Mutations in a minibinder against a Brevibacillus helix-turn-helix protein

The binder covers a largely helical surface where hydrophobic side chains lie among lysines and arginines. This surface belongs to a helix-turn-helix conjugative transposon-like domain-containing protein from Brevibacillus, of which the sequence shown may be a single domain. The 88-residue binder meets it mainly with four strands and their loops, with further contacts from a helix. All structures and effects on binding described here are computed, not measured in a laboratory.

Target sequence: MSLLTLVKRAQNNDESAMVEIIERFEPKIRKSLRFTDISVREDIHQEIVFRMIKAVKSYRLANESNRLIDREPL

Starting binder sequence: GNVIVNLFVMDDNGDVIYEEIIRAPPGSPPPEGPRVLVNVFVYLDENGEVIMSFVIIIPLDGRPLTEEEERLIEEALRRVEEIIRELQ

Computed backbone of the complex, before any changes:
Amino acid sequence: MSLLTLVKRAQNNDESAMVEIIERFEPKIRKSLRFTDISVREDIHQEIVFRMIKAVKSYRLANESNRLIDREPL
Amino acid sequence: GNVIVNLFVMDDNGDVIYEEIIRAPPGSPPPEGPRVLVNVFVYLDENGEVIMSFVIIIPLDGRPLTEEEERLIEEALRRVEEIIRELQ
């Protein structure tokens, strides 16, 4: 199933779609933490997952900005 | 540099087709590790067009970003946009 289809389902409260999205991101999230101190890795991992869930829920699928990358406010 | 950007460029199935680490400022990482982690996920369709992107910015010590860090992140994200255009 395409990522775009999963995001649409997750935005319509399909919890299994959200789980699948996070599972697809998991190896990349883990790789991104390799330079992070081991003592905080689990906490940072949880924060990344939380922010990813929010980003998926708020993502606007028809992003027409001239920017190639859409960024959430800090 | 204090800012590490992890760029993951993926196809619609989520398979990574390109990845890169961008350090801002450029150079050797500090001994204590980076201060800010930026994860950039970019999904391209079969034509190389961006269908989705996610940017996740984490200050690793929980403190707010400084103005310099915000500038460094914006510079690094412009570099990411250049990279994506070259892949297209």
């Amino acid at each position: 199933m395409s990522l775009l289809t999963l995001v649409k389902r997750a935005q319509n409260n399909d919890e299994s779609a959200m789980v699948e999205i996070i599972e697809r991101f998991e190896p990349k999230i883990r790789k991104s933490l390799r330079f992070t101190d081991i003592s905080v890795r689990e906490d940072i991992h949880q924060e990344i997952v939380f922010r990813m869930i929010k980003a998926v829920k708020s993502y606007r699928l028809a992003n027409e900005s001239n920017r190639l990358i859409d960024r959430e406010p800090l | 540099g204090n800012v590490i950007v992890n760029l993951f460029v993926m196809d619609d199935n989520g398979d990574v087709i390109y990845e890169e680490i961008i350090r801002a400022p450029p150079g050797s990482p500090p001994p204590e590790g980076p201060r800010v982690l930026v994860n950039v996920f970019v999904y391209l369709d079969e034509n190389g067009e961006v269908i989705m992107s996610f940017v996740i910015i984490i200050p690793l010590d929980g403190r707010p970003l400084t103005e310099e860090e915000e500038r460094l992140i914006e510079e690094a994200l412009r570099r990411v946009e250049e990279i994506i255009r070259e892949l297209q």

Each round mutates the parent sequence, meaning the best binder found so far, and is compared with it.

Round 1. With Ser53 to Gly, Ile58 to Phe and Glu81 to Ile, the binder is predicted to bind worse. On strand 4, Gly53 loses the hydrogen bond to target Tyr59, while Phe58 meets the same target residues as the isoleucine: Ile44, Glu47, Ile48 and Arg51. In the helix, Ile81 keeps target Leu68 but loses Ile69. Glycine may loosen the strand, or the ring may crowd its site, but the effects cannot be separated. The mutations are dropped.

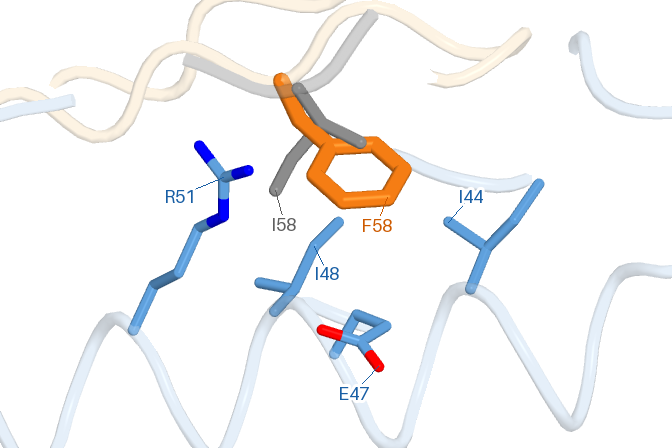
Ile58 to Phe beside target Ile44, Glu47, Ile48 and Arg51, with the old side chain gray, the new one orange and target residues blue, as in all close-ups. Throughout, dashed lines are the polar contacts of just the one model drawn; some don't hold up in repeat predictions, and the text doesn't count them.

Round 2. The Asn39 to Ala mutation sharply decreases predicted affinity. Asn39, on strand 3, hydrogen bonds to target Ser32, which a methyl side chain cannot do. The variant cannot be placed on the target with confidence, so its contacts are unknown. A well-fitted polar group here probably helps position the sheet, and Asn39 stays.

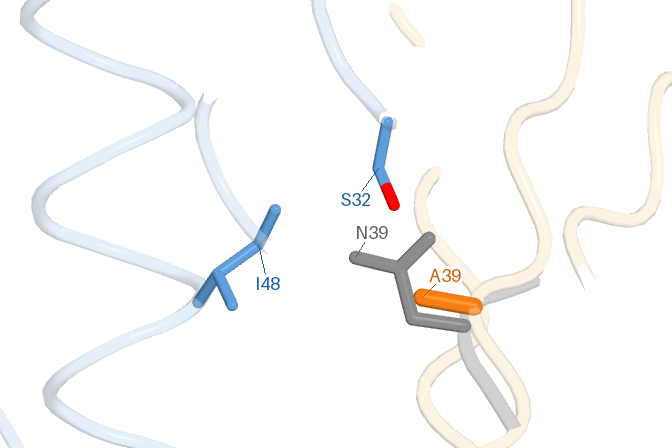
Asn39 to Ala, with target Ser32 and Ile48.

Round 3. The Phe54 to Leu variant is classed as affinity-lowering in the prediction. From strand 4, Phe54 reaches target Phe25, Met52, Ala55, Val56 and Tyr59, whereas leucine reaches only Met52 and Ala55. The binder's own Met52 also loses target Leu3 and Leu4. Leucine appears too small for this hydrophobic, partly aromatic site, and Phe54 is retained.

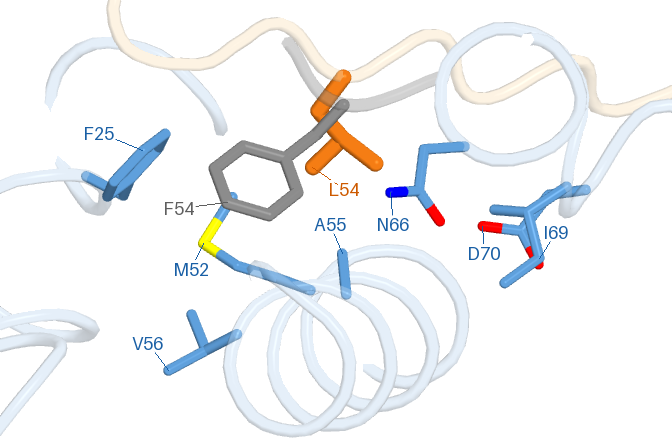
Phe54 to Leu, with target residues including Phe25, Met52, Ala55 and Val56.

Round 4. Against the parent sequence, Phe8 to Trp wins on predicted affinity. On strand 1, Phe8 touches target Lys28 and Ser32, while the tryptophan lies against Lys28 and Lys31. Its broad ring plausibly suits the long aliphatic stems of these lysines. Binder Leu37 picks up target Ser32, although binder Gly14 and Val16 lose their contacts with target Lys28. Trp8 is carried forward.

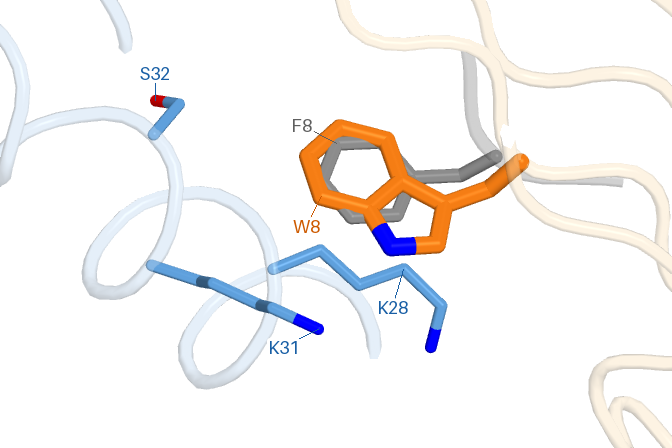
Phe8 to Trp, with target Lys28, Lys31 and Ser32.

Round 5. As for Ile57 to Asn, the binder is expected to bind worse. This strand 4 residue keeps its backbone hydrogen bond to target Arg51, but its side chain no longer rests against target Arg71 and Leu74. The binder's helix also loses contacts with target Leu68, Ile69 and Arg71. A polar amide is probably a poor partner for this stretch of the target, and Ile57 stays.

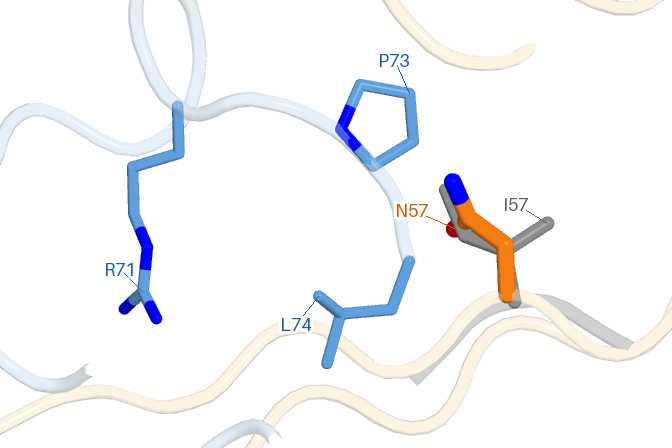
Ile57 to Asn, with target Arg71, Pro73 and Leu74.

Round 6. Within the binder, Ile58 to Val increases modelled affinity. Valine, shorter by one carbon, keeps target Ile44, Glu47 and Ile48 and gives up Arg51, while binder Ile56 gains target Ile48. The smaller branched side chain may let strand 4 settle a little differently against the target helix. Val58 joins the parent sequence.

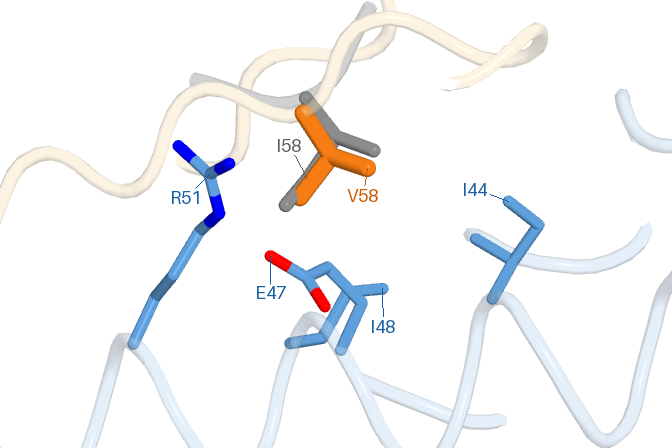
Ile58 to Val, with target Ile44, Glu47, Ile48 and Arg51.

Round 7. The variant carrying Ile4 to Leu, Asn6 to Phe and Ile84 to Val is predicted to be affinity-preserving. Leu4 still touches target Phe35, and Val84 still touches target Leu68. On strand 1, Phe6 adds target Phe35 to the Ser32 contact that asparagine makes, but binder Ile21 loses that same ring. The exchange may be roughly even, and the parent sequence is unchanged.

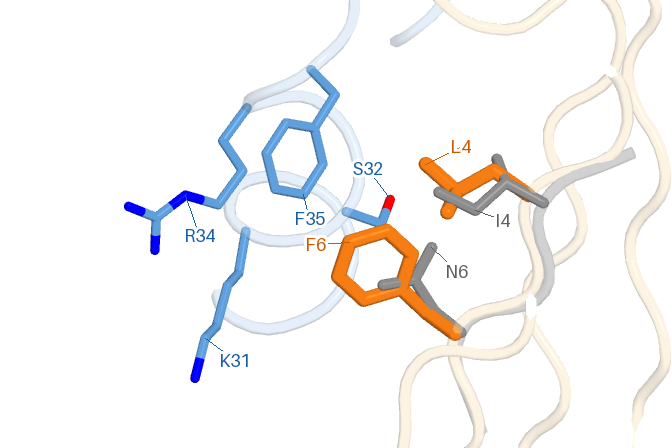
Asn6 to Phe and Ile4 to Leu, with target Lys31, Ser32, Arg34 and Phe35.

Round 8. Compared with the parent sequence, the combination of Val42 to Ile, Phe54 to Tyr and Glu70 to Met loses on predicted affinity. Ile42, on strand 3, only grazes target Leu68 and Ile69, where valine rests against Ile69. Met70, in the helix, makes firmer contact with target Leu74. Tyr54 keeps target Phe25, Ala55, Val56 and Tyr59, but its hydroxyl may be unwelcome in such nonpolar surroundings. No single cause is isolated, and none of the mutations is kept.

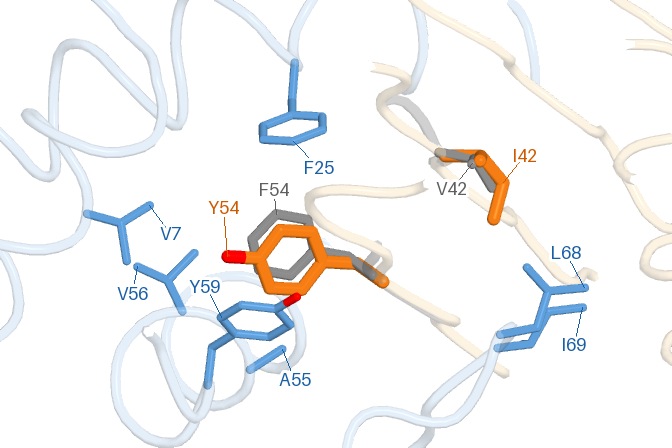
Phe54 to Tyr and Val42 to Ile, with target residues including Phe25, Val56, Tyr59 and Ile69.

Round 9. With Asn6 to Tyr, Gly33 to Leu and Tyr43 to Ile, the binder is predicted to bind better. Tyr6 extends beyond target Ser32 to Lys31 and Phe35. Leu33 gives a loop position with no stable contact a hold on target Thr36 and Asp37. On strand 3, Ile43 largely withdraws from target Leu3 and Phe25, while binder Met10 gains target Phe25 and binder Asp12 forms a backbone hydrogen bond with target Leu3. Broader coverage may explain the gain, but it belongs to the set, which is carried forward whole.

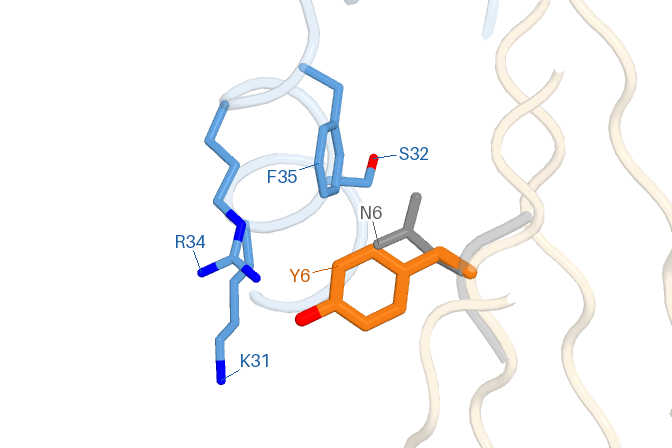
Asn6 to Tyr, with target Lys31, Ser32, Arg34 and Phe35.

Round 10. The Phe41 to Trp mutation decreases predicted affinity. On strand 3, the larger ring keeps target Phe25, Lys28 and Met52 and adds Ile29. Elsewhere, some contacts form, but binder Gly14, Leu33 and Leu37 lose target Lys28, Asp37 and Phe35, respectively. Extra bulk at this central position may displace the surrounding parts of the binder, so Phe41 remains.

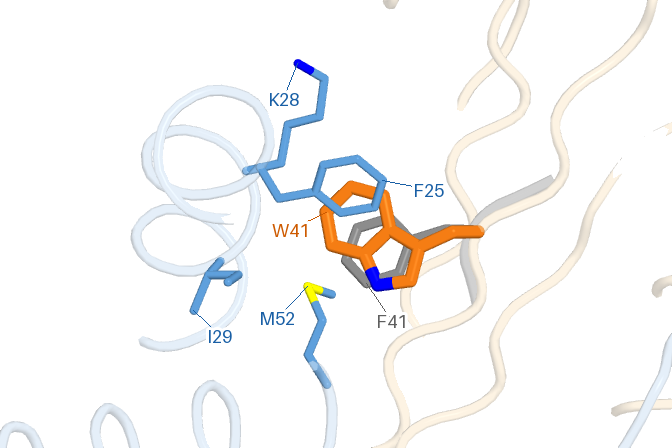
Phe41 to Trp, with target Phe25, Lys28, Ile29 and Met52.

Round 11. The variant with Tyr6 to Val, Arg23 to Glu and Ser53 to Ala is classed as affinity-preserving by computation. Val6 keeps only target Phe35, and Glu23, on strand 2, loses the arginine's marginal contact with that ring. Ala53 preserves the backbone hydrogen bond to target Tyr59 and adds contact with Leu68. Unless these effects offset each other, position 6 does not need a large aromatic group. The parent sequence stands.

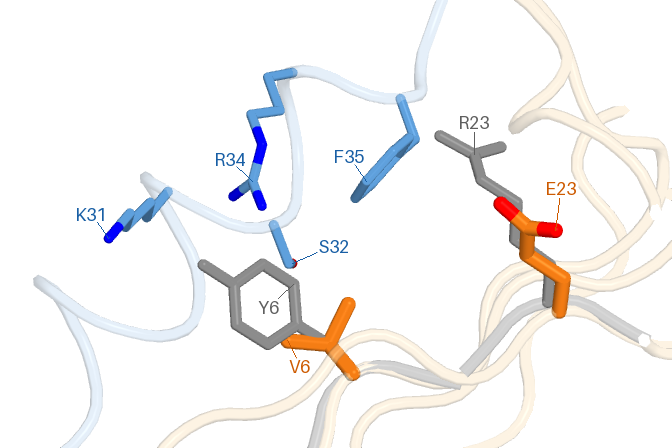
Tyr6 to Val and Arg23 to Glu, with target Lys31, Ser32, Arg34 and Phe35.

Round 12. Against the parent sequence, Asp11 to Gln ties on predicted affinity. Either side chain only brushes target Leu3 from this loop. Binder Asp12 gains a hydrogen bond to target Ser2, and binder Leu33 loses target Thr36. Removing a charge so near the margin of the interface seems to matter little, and the mutation is not adopted.

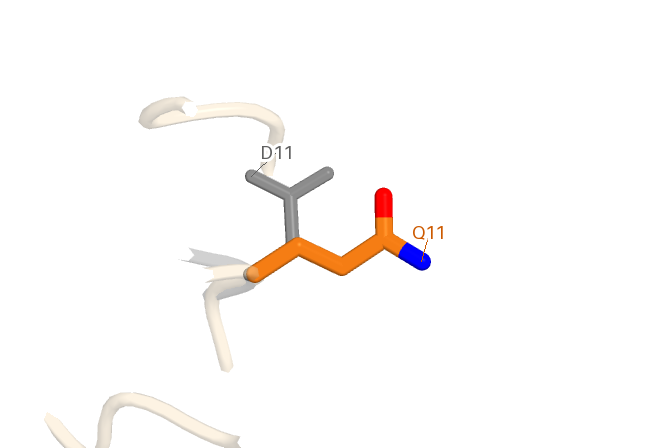
Asp11 to Gln, with no target residue near enough to be drawn.

Round 13. As for Asn39 to His, the binder is expected to bind worse. Histidine still hydrogen bonds to target Ser32 and adds contact with Ile29. However, binder Ile4, Tyr6 and Leu33 lose target Phe35, Lys31 and Asp37, respectively, even as Tyr6 and Trp8 form hydrogen bonds to target Ser32. Together with round 2, this suggests that the site needs both polarity and the compact shape of asparagine, which is retained.

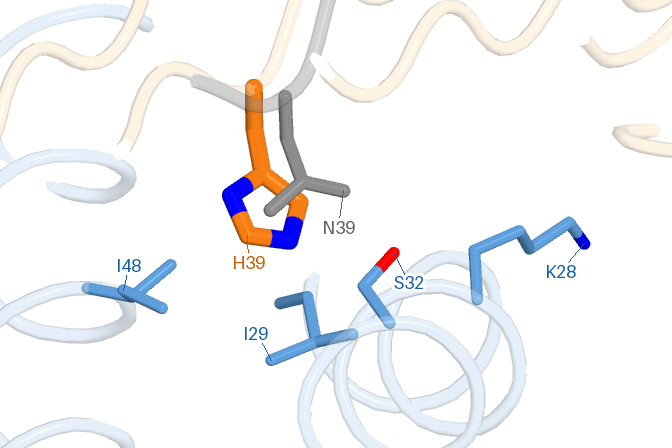
Asn39 to His, with target Lys28, Ile29, Ser32 and Ile48.

Round 14. Together, Trp8 to Asp, Glu19 to Lys and Leu37 to Tyr greatly decrease modelled affinity. Asp8 keeps target Lys28 but loses Lys31. On strand 2, Lys19 replaces a salt bridge to target Lys31 with a nearby like charge. On strand 3, Tyr37 leaves target Phe35, hydrogen bonds to Ser32 and reaches the target's Leu33, Ile44 and Ile48, while binder Ile4 and Tyr6 also lose target Phe35. Repulsion and disturbed packing are both plausible causes, and the set is discarded.

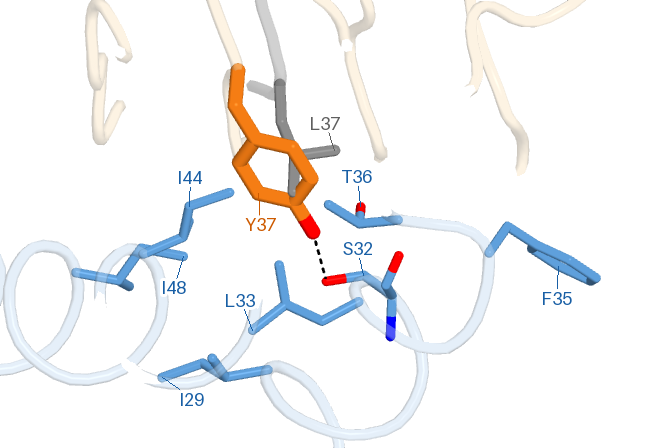
Leu37 to Tyr, with target residues including Ser32, Phe35, Ile44 and Ile48.

Round 15. The variant with Gly14 to Tyr, Glu19 to Trp and Val55 to Tyr is predicted to be strongly affinity-lowering. Tyr14 keeps the backbone hydrogen bond to target Lys28 and adds contacts with Met1, Leu3, Arg24 and Phe25, but binder Asp12 and Asn13 lose hydrogen bonds to target Leu3, Leu4 and Arg24. Trp19 touches target Lys31 without a salt bridge, and Tyr55 newly reaches target Arg71. The added rings may not repay the lost polar interactions, and none is kept.

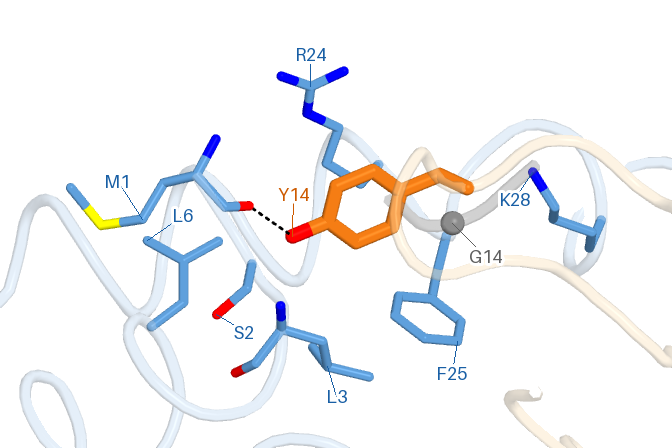
Gly14 to Tyr, with target residues including Met1, Leu3, Arg24, Phe25 and Lys28.

Round 16. Against the parent sequence, the combination of Tyr6 to Thr, Trp8 to Phe and Val50 to Ile ties on predicted affinity. Thr6 keeps target Ser32 and Phe35 but loses Lys31, and loop position 50 has no stable target contact either way. Phe8 now reaches both target Lys28 and Lys31, as tryptophan does, which may explain why undoing round 4 carries no evident cost in this setting. The parent sequence is kept.

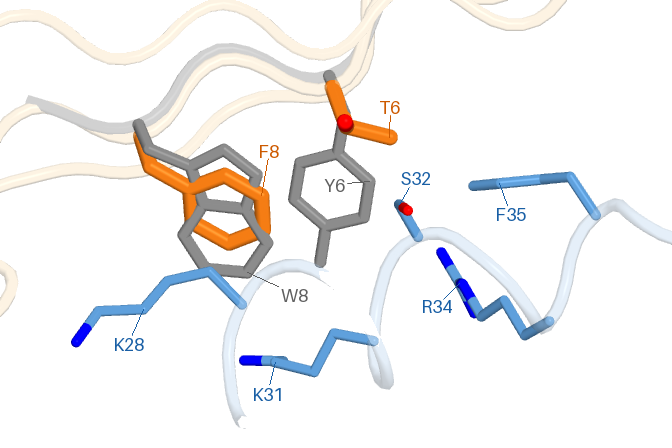
Tyr6 to Thr and Trp8 to Phe, with target Lys28, Lys31, Ser32, Arg34 and Phe35.

Round 17. With Ile4 to Val, Tyr6 to Asp and Leu77 to Asn, the binder is expected to bind about as well as before. Val4 keeps target Phe35, and position 77, in the helix, makes no lasting target contact. Asp6 trades the ring's packing for a hydrogen bond to target Ser32 and a salt bridge with Arg34, which binder Glu19 also engages. Charge pairing can apparently stand in for packing on this basic patch. The mutations are not adopted.

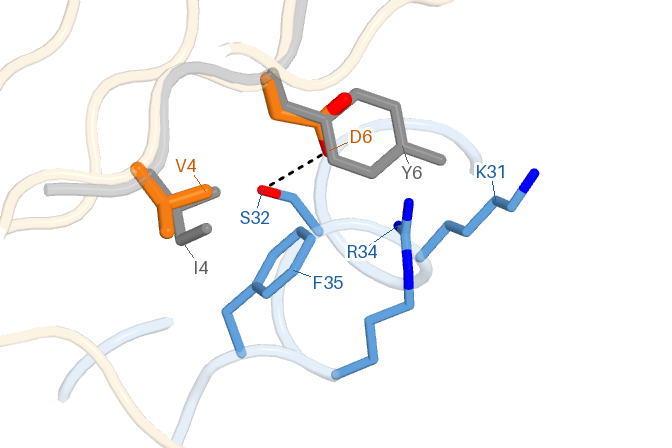
Tyr6 to Asp and Ile4 to Val, with target Lys31, Ser32, Arg34 and Phe35.

Round 18. Combining Tyr6 to Thr, Trp8 to Phe and Val58 to Ile leaves predicted affinity essentially unaltered. Thr6 and Phe8 make the same contacts as in round 16, and Ile58 regains target Arg51 alongside Ile44, Glu47 and Ile48. The advantage of valine in round 6 may therefore depend on the surrounding sequence, or be offset here by other changes. The parent sequence stands.

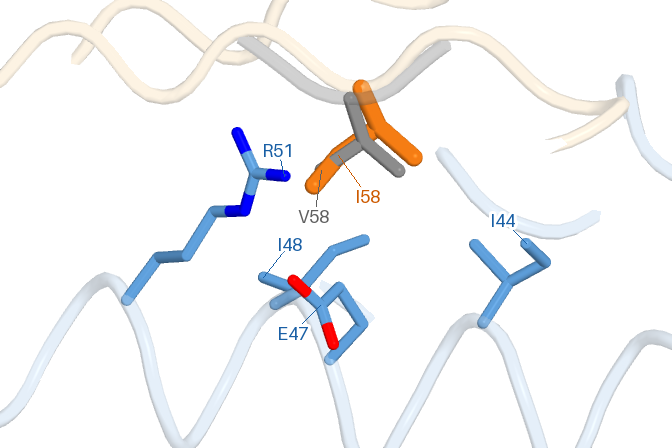
Val58 to Ile, with target Ile44, Glu47, Ile48 and Arg51.

The best design overall is that of round 9, carrying Asn6 to Tyr, Phe8 to Trp, Gly33 to Leu, Tyr43 to Ile and Ile58 to Val. It is predicted to bind far better than the starting binder, and its interface is modelled with confidence.

Final binder sequence: GNVIVYLWVMDDNGDVIYEEIIRAPPGSPPPELPRVLVNVFVILDENGEVIMSFVIIVPLDGRPLTEEEERLIEEALRRVEEIIRELQ

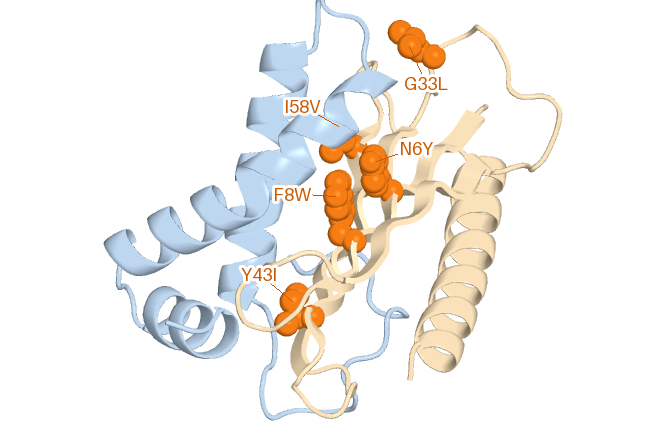
The whole final complex, with the target pale blue, the binder pale orange and side chains that differ from the start shown as orange spheres.

For this target, the predictions favor a closely fitted center. Binder Phe41 and Phe54 cover the hydrophobic patch around target Phe25 and Met52, and binder Asn39 supplies a compact hydrogen-bonding partner for target Ser32. Along strand 4, they favor a hydrophobic residue at position 57 and a small branched one at 58, facing target Ile44 and Ile48. Across target Lys28 and Lys31, they favor an aromatic ring at binder position 8. An acid at 19 and glycine at 14 also appear worth keeping, although both were changed only alongside other mutations. Binder positions 4, 6 and 11 are more forgiving, with position 6 accepting aromatic, small or acidic side chains.

The predictions argue against shrinking Phe54, enlarging Phe41, replacing Asn39 with a smaller or bulkier residue and putting a polar amide at 57. More tentatively, they disfavor a positive charge beside target Lys31 and added bulk that gains local contacts at the expense of neighboring ones.